Biochemist: The starting design is a 64-residue minibinder: SWDDLFDEALDEAVDEVEEELEAAKAAAKKAPPPATTTTTTRIIQILAKFLSLVLKKIRKKLNN

Its target is a DUF433 domain-containing protein from a candidate division KSB1 bacterium: MTRRTFGEYLVADPNICHGRLTFKGTCILVEDVLDMVSKGMNWDDIISEWHGSLTREAIMEAVSLAGEAYGEKKEKRRKARSHVSARRTHARQPA

In silico complex, binder last:
Amino acid sequence: MTRRTFGEYLVADPNICHGRLTFKGTCILVEDVLDMVSKGMNWDDIISEWHGSLTREAIMEAVSLAGEAYGEKKEKRRKARSHVSARRTHARQPA
Amino acid sequence: SWDDLFDEALDEAVDEVEEELEAAKAAAKKAPPPATTTTTTRIIQILAKFLSLVLKKIRKKLNN
């Protein structure tokens, strides 16, 4: 498993927290923080749980990643359906 | 690879949250003016749920 970074604040490092996605420089699991956000927990309270090791900007980036990933996956599904249709009519594009 | 697991987990998680997220987006268009912050918060909460599910699925796949 290779170290993977996502944006500015997120990393999956095999030597940190068993390779789970964490906030850089910590073993704070992105999964756990997002669970708190999903339940409507006040962001100031979420940040206080980690004694200053977590920032609002980091939480915002994690949410932004979620939105980008969701939108990209939906776009891939839309293109897959369009690809089948376009292939029957005029799908051949020169390289 | 982690990228392959991520992509697979994304696909599965989209199926689980799409109905809820699209309903929240539709409700935001019909929401009364006082609920603007609340509807944005709801979309954020569902997106957070979505990525949390993705990460849980990746962890399960790595364990087996």
């Amino acid at each position: 498993m290779t170290r993977r970074t996502f944006g500015e604040y997120l990393v999956a490092d095999p030597n940190i927290c068993h390779g789970r996605l964490t906030f850089k420089g910590t073993c704070i699991l992105v999964e756990d923080v997002l669970d708190m956000v999903s339940k409507g927990m006040n962001w100031d309270d979420i940040i206080s749980e980690w004694h200053g090791s977590l920032t609002r900007e980091a939480i915002m980036e994690a949410v932004s990643l979620a939105g980008e990933a969701y939108g990209e996956k939906k776009e891939k599904r839309r293109k897959a359906r369009s690809h089948v249709s376009a292939r029957r009519t005029h799908a051949r594009q020169p390289a | 690879s982690w990228d392959d697991l991520f992509d697979e987990a994304l696909d599965e998680a989209v199926d689980e949250v799409e109905e809820e997220l699209e309903a929240a987006k539709a409700a935001a268009k019909k929401a009364p003016p006082p609920a603007t912050t609340t509807t944005t918060t709801r979309i954020i909460q569902i997106l957070a749920k979505f990525l949390s599910l993705v990460l849980k699925k990746i962890r399960k796949k790595l364990n087996n």

How does the binder sit?

Structural biologist: Every structure and binding outcome here is computed rather than measured. Binder helix 1 runs along target Ala69 and Tyr70, its acidic side chains pairing with target Lys73, Lys74 and Arg77. Helix 2 covers a largely hydrophobic surface around target Leu34, Val37 and Ala66.

Biochemist: Does p.Arg42Thr + p.Ser52Tyr improve recognition of the target?

Structural biologist: No, predicted recognition is about the same, so the starting design stays. In helix 2, Tyr52 trades serine's hydrogen bonds for packing against target Glu31, Leu34 and Asp35, while binder Lys56 loses its salt bridge. These changes may cancel. Position 42 makes no lasting contact.

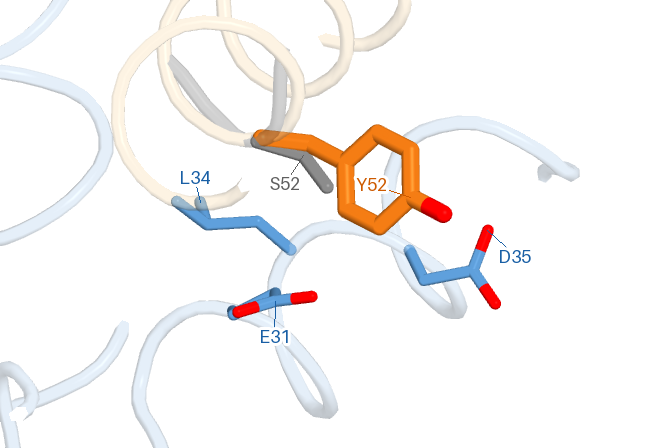
The p.Ser52Tyr site, with the old side chain gray, the new one orange and target Glu31, Leu34 and Asp35 blue. Only one of the repeated predictions is pictured each time, with dashes for its possible hydrogen bonds; the text goes by what most predictions agree on, which may be fewer bonds.

Biochemist: Can p.Trp2Tyr + p.Leu62Met be regarded as beneficial?

Structural biologist: Yes, it is predicted to help and becomes the best design so far. Tyr2, early in helix 1, keeps tryptophan's contacts with target Met1 and Phe6 and adds Arg4 and Ala12. Met62, late in helix 2, newly reaches target Gly19. Either could explain the gain.

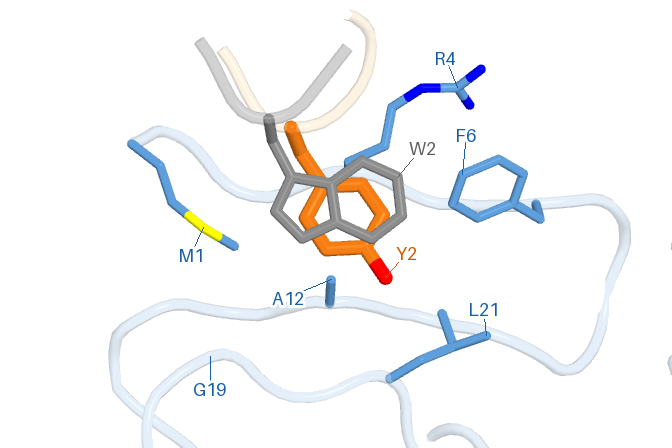
The p.Trp2Tyr site with target Met1, Arg4, Phe6 and Ala12.

Biochemist: True or false: p.Leu47Pro + p.Ala48Phe weakens binding.

Structural biologist: True, predicted binding is far weaker. Leu47 lies against target Ala66 and Gly67, and Ala48 against target Leu34, Val37 and Ser38, but the variant cannot be placed reliably. Proline may disrupt helix 2, and phenylalanine may not fit.

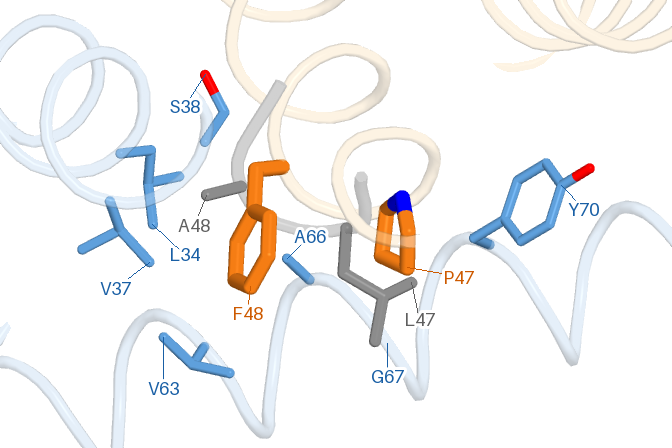
The p.Leu47Pro + p.Ala48Phe sites with target Leu34, Val37, Ser38, Ala66 and Gly67.

Biochemist: Does p.Leu10Tyr + p.Ser52Thr tighten or loosen the modelled complex?

Structural biologist: It loosens it greatly. Tyr10 keeps leucine's contacts with target Ala69 and Lys73 and adds hydrogen bonds to the backbone, while Thr52 bonds to target Asp35 but no longer Glu31. Binder Tyr2 and Asp3 lose packing, so the larger ring may displace helix 1.

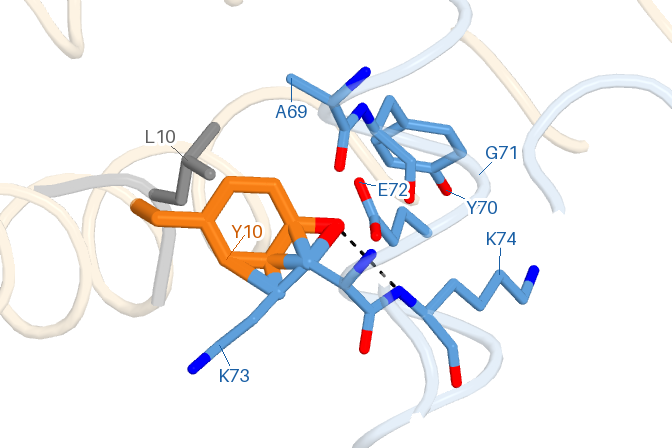
The p.Leu10Tyr site with target Ala69, Tyr70 and Lys73.

Biochemist: Following p.Val14Gln + p.Ala48Met, how does the binder compare with the best design so far?

Structural biologist: It is predicted to bind far worse. Gln14 keeps target Tyr70 but exchanges Lys73 and Arg77 for Lys74, and binder Asp11 loses its salt bridge to target Arg77. Met48 additionally reaches target Val63, though its bulk may push the partners apart.

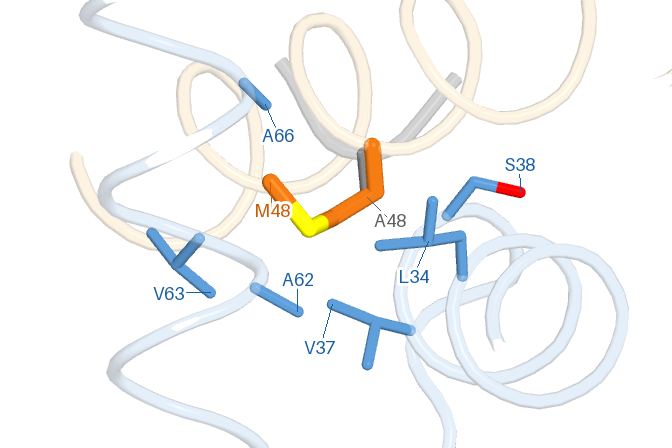
The p.Ala48Met site with target Leu34, Val37, Ser38 and Val63.

Biochemist: Is binding preserved, improved or reduced following p.Lys49Arg + p.Phe50Leu?

Structural biologist: Improved in the prediction, and both mutations carry forward. Position 49 still only grazes target Ser38, and Leu50 meets target Tyr70 as phenylalanine does. Binder Glu18 now also rests on that tyrosine, so the smaller leucine may ease packing, although neither mutation is tested alone.

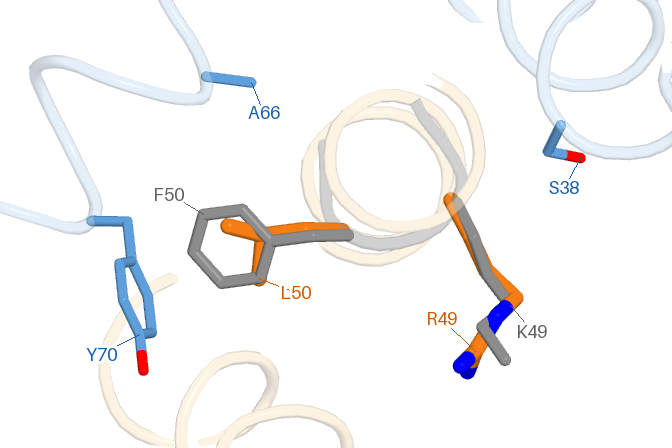
The p.Lys49Arg + p.Phe50Leu sites with target Ser38, Ala66 and Tyr70.

Biochemist: Does p.Leu50Ile + p.Met62Leu confer improved recognition?

Structural biologist: No, predicted recognition worsens sharply. Ile50 still touches target Tyr70, but binder Glu18 no longer does, and Leu62 lacks methionine's faint contacts with target Met1 and His18. Isoleucine branches near the backbone and may fit the helix less well, but the cause is uncertain.

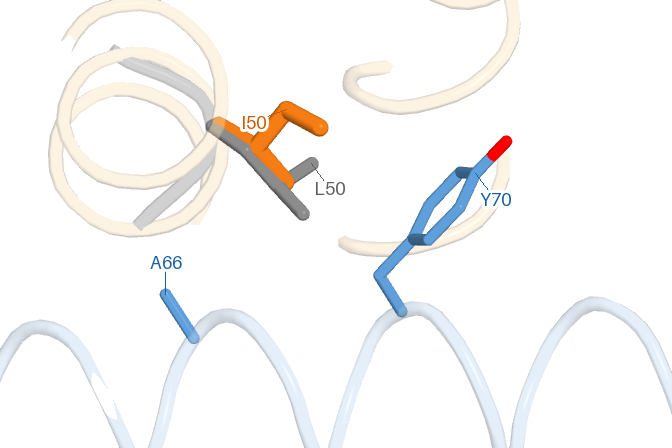
The p.Leu50Ile site with target Ala66 and Tyr70.

Biochemist: Is p.Leu10Ser + p.Leu21Met beneficial for engaging the target?

Structural biologist: No, it is computed to be very detrimental. Binder Met21 keeps leucine's contact with target Tyr70, but Ser10 lets go of target Ala69 and Lys73, and two salt bridges from helix 1 disappear. Small, polar serine probably cannot replace leucine's hydrophobic packing.

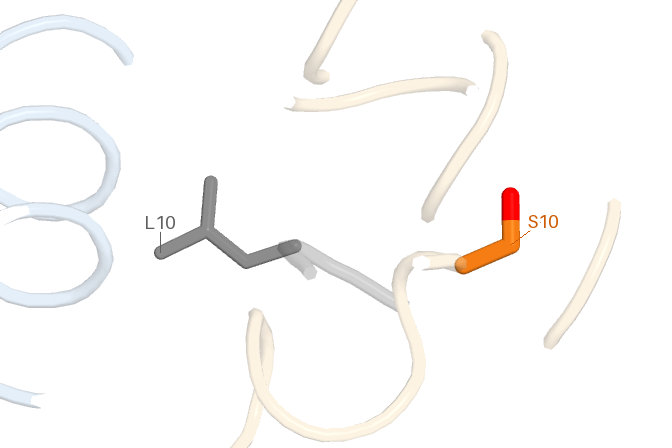
The p.Leu10Ser site, with the old binder overlaid on the new pose and no target residue near enough to draw.

Biochemist: True or false: p.Glu18Ala + p.Ser52Ile makes a weaker binder.

Structural biologist: False; predicted binding barely shifts, and neither mutation is kept. Ala18 still touches target Tyr70 but gives up the salt bridge to Arg77. Ile52 loses serine's hydrogen bond to target Glu31 and lies against Leu34 and Asp35, which might compensate.

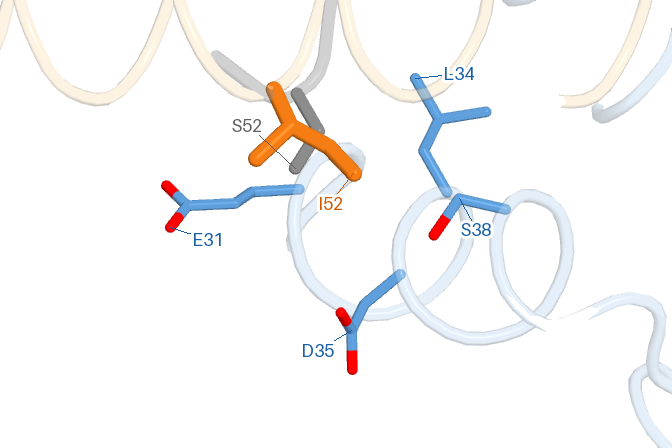
The p.Ser52Ile site with target Glu31, Leu34 and Asp35.

Biochemist: In the model, does p.Val14Gln + p.Ala48Val tighten or loosen the complex?

Structural biologist: The modelled complex becomes much looser. Gln14 loses valine's contact with target Arg77. Val48 reaches target Val63, but binder Ile44 loses that same partner. Polarity at 14, crowding at 48 or both could be responsible.

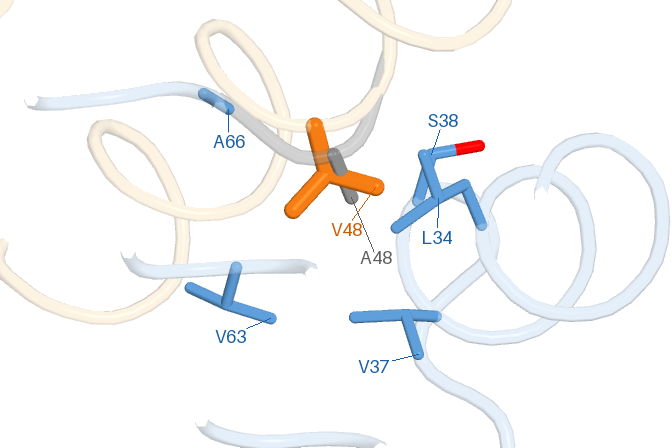
The p.Ala48Val site with target Leu34, Val37, Ser38 and Val63.

Biochemist: How does p.Leu21Val + p.Leu55Tyr compare with the best design so far?

Structural biologist: Its expected binding is far worse. Binder Val21 still meets target Tyr70. In helix 2, Leu55 nestles among target Leu21, Val30 and Glu31, whereas Tyr55 retains only the first, suggesting that the ring fits poorly.

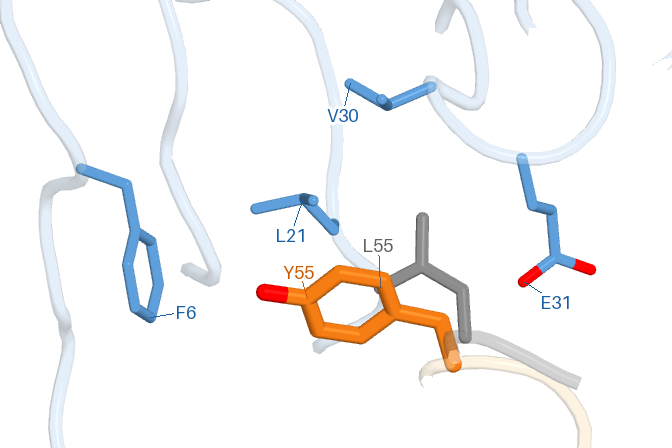
The p.Leu55Tyr site with target Phe6, Leu21, Val30 and Glu31.

Biochemist: Does p.Glu22Tyr + p.Leu55Tyr preserve, improve or reduce binding?

Structural biologist: It greatly reduces predicted binding. Tyr22 forfeits glutamate's hydrogen bond to target Tyr70 and salt bridge to Lys74. Tyr55 again misses target Val30, which adds to the suspicion against it without isolating its effect.

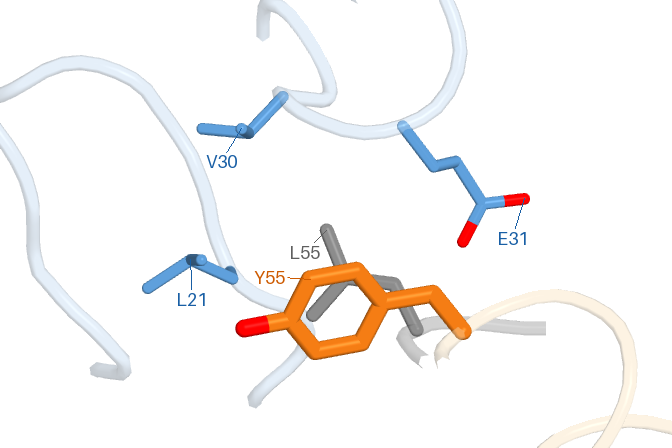
The p.Leu55Tyr site with target Leu21, Val30 and Glu31.

Biochemist: Does p.Asp3Ala + p.Leu51Trp improve recognition?

Structural biologist: No, computed recognition is much worse. Ala3 cannot form aspartate's salt bridge to target Arg4. Trp51 keeps target Leu34 and Ala66, loses Leu65 and gains Leu21 and Ala62. Binder Tyr2 also sheds contacts, perhaps because its neighbour is unanchored or the bulky tryptophan shifts the binder.

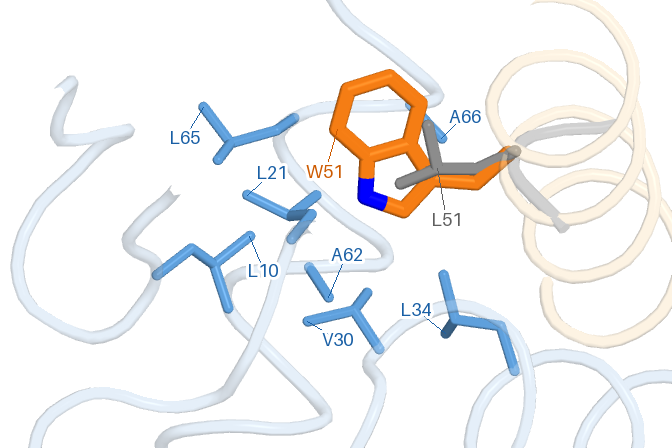
The p.Leu51Trp site with target Leu21, Leu34, Ala62, Leu65 and Ala66.

Biochemist: Can p.Thr36Arg + p.Ser52Val be considered beneficial?

Structural biologist: Yes, predicted binding improves, making this the best design so far. Val52 gives up serine's hydrogen bond to target Glu31 and rests against Leu34 and Asp35, where a compact nonpolar group may suit. Position 36 has no stable contact before or after, but could contribute indirectly.

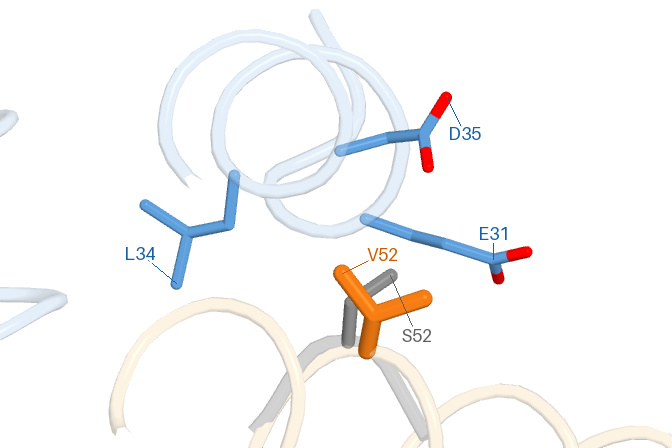
The p.Ser52Val site with target Glu31, Leu34 and Asp35.

Biochemist: True or false: p.Val52Ser + p.Val54Ile weakens binding.

Structural biologist: False; modelled binding hardly changes, and both valines stay. Ser52 regains its hydrogen bond to the backbone of target Glu31, while position 54 remains off the interface. Unless Ile54 compensates, valine at 52 probably offers little over serine.

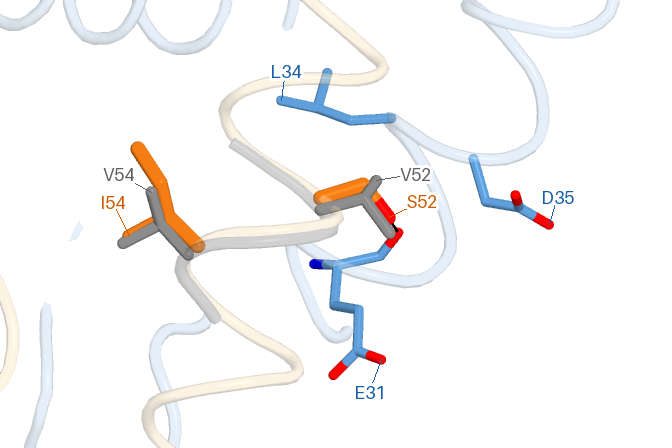
The p.Val52Ser + p.Val54Ile sites with target Glu31, Leu34 and Asp35.

Biochemist: Does p.Leu21Met + p.Ala48Ile tighten or loosen the complex?

Structural biologist: It loosens the modelled complex. Met21 still touches target Tyr70, though binder Glu22 loses its hydrogen bond there. Ile48 exchanges target Val37 for Val63, and binder Ile44 and Gln45 lose contacts, again suggesting crowding.

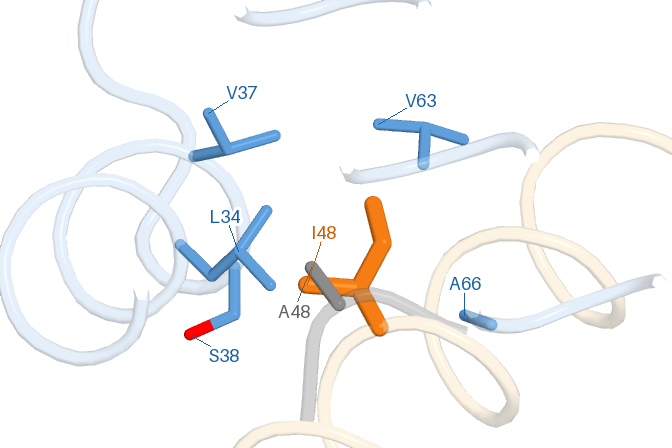
The p.Ala48Ile site with target Leu34, Val37, Ser38 and Val63.

Biochemist: Following p.Lys29Arg + p.Pro34Arg, how does the binder compare with the best design so far?

Structural biologist: It is predicted to bind better, and both mutations are kept. Positions 29 and 34 flank the turn between the helices, and neither holds the target before or after, so the contacts do not explain the gain.

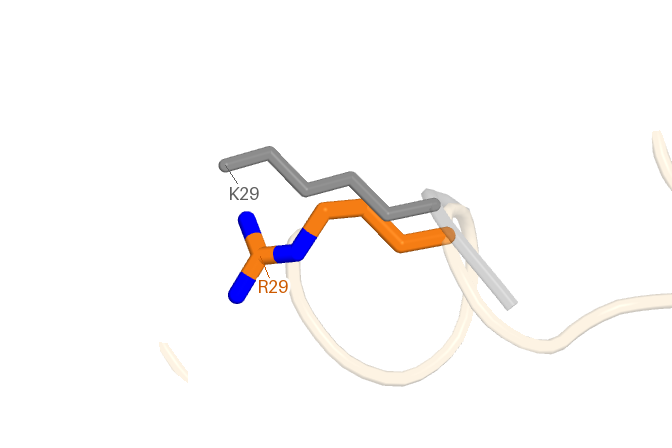
The p.Lys29Arg site, with no target residue near enough to draw.

Biochemist: Is binding preserved, improved or reduced following p.Leu47Glu + p.Ala48Val?

Structural biologist: Greatly reduced in the prediction, with no trustworthy placement on the target. Glutamate would probably bury a charge where leucine covers target Ala66 and Gly67, and valine may crowd the space beside target Leu34.

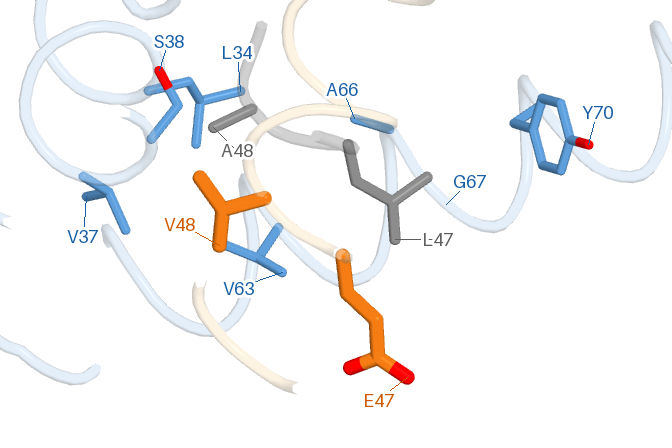
The p.Leu47Glu + p.Ala48Val sites with target Leu34, Val37, Ser38, Ala66 and Gly67.

Biochemist: Which design is best overall?

Structural biologist: The one carrying p.Trp2Tyr + p.Lys29Arg + p.Pro34Arg + p.Thr36Arg + p.Lys49Arg + p.Phe50Leu + p.Ser52Val + p.Leu62Met. Its interface is confidently modelled, and it is predicted to bind far better than the start: SYDDLFDEALDEAVDEVEEELEAAKAAARKAPPRARTTTTTRIIQILARLLVLVLKKIRKKMNN

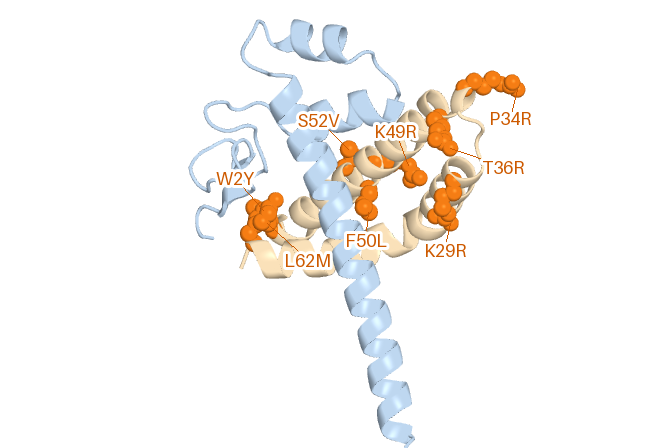
The final complex, with the target pale blue, the binder pale orange and side chains that differ from the start as orange spheres.

Biochemist: What does this target want from a binder?

Structural biologist: The predictions favor a closely fitting aliphatic face on helix 2: Leu47, Leu51 and Leu55 around a small Ala48, covering target Val30, Leu34, Val37 and Ala66, with Leu50 beside target Tyr70. On helix 1 they favor nonpolar Leu10 and Val14, with acidic residues at 7, 11, 15 and 22 facing target Lys73, Lys74 and Arg77. Binder Tyr2, Asp3 and Met62 add contacts at the ends, while position 52 tolerates several side chains.

Because the mutations come in pairs, individual effects remain inferences. Still, the predictions argue against enlarging Ala48, putting proline or a negative charge at 47, placing aromatic rings at 10, 51 or 55, or making 10 or 14 polar.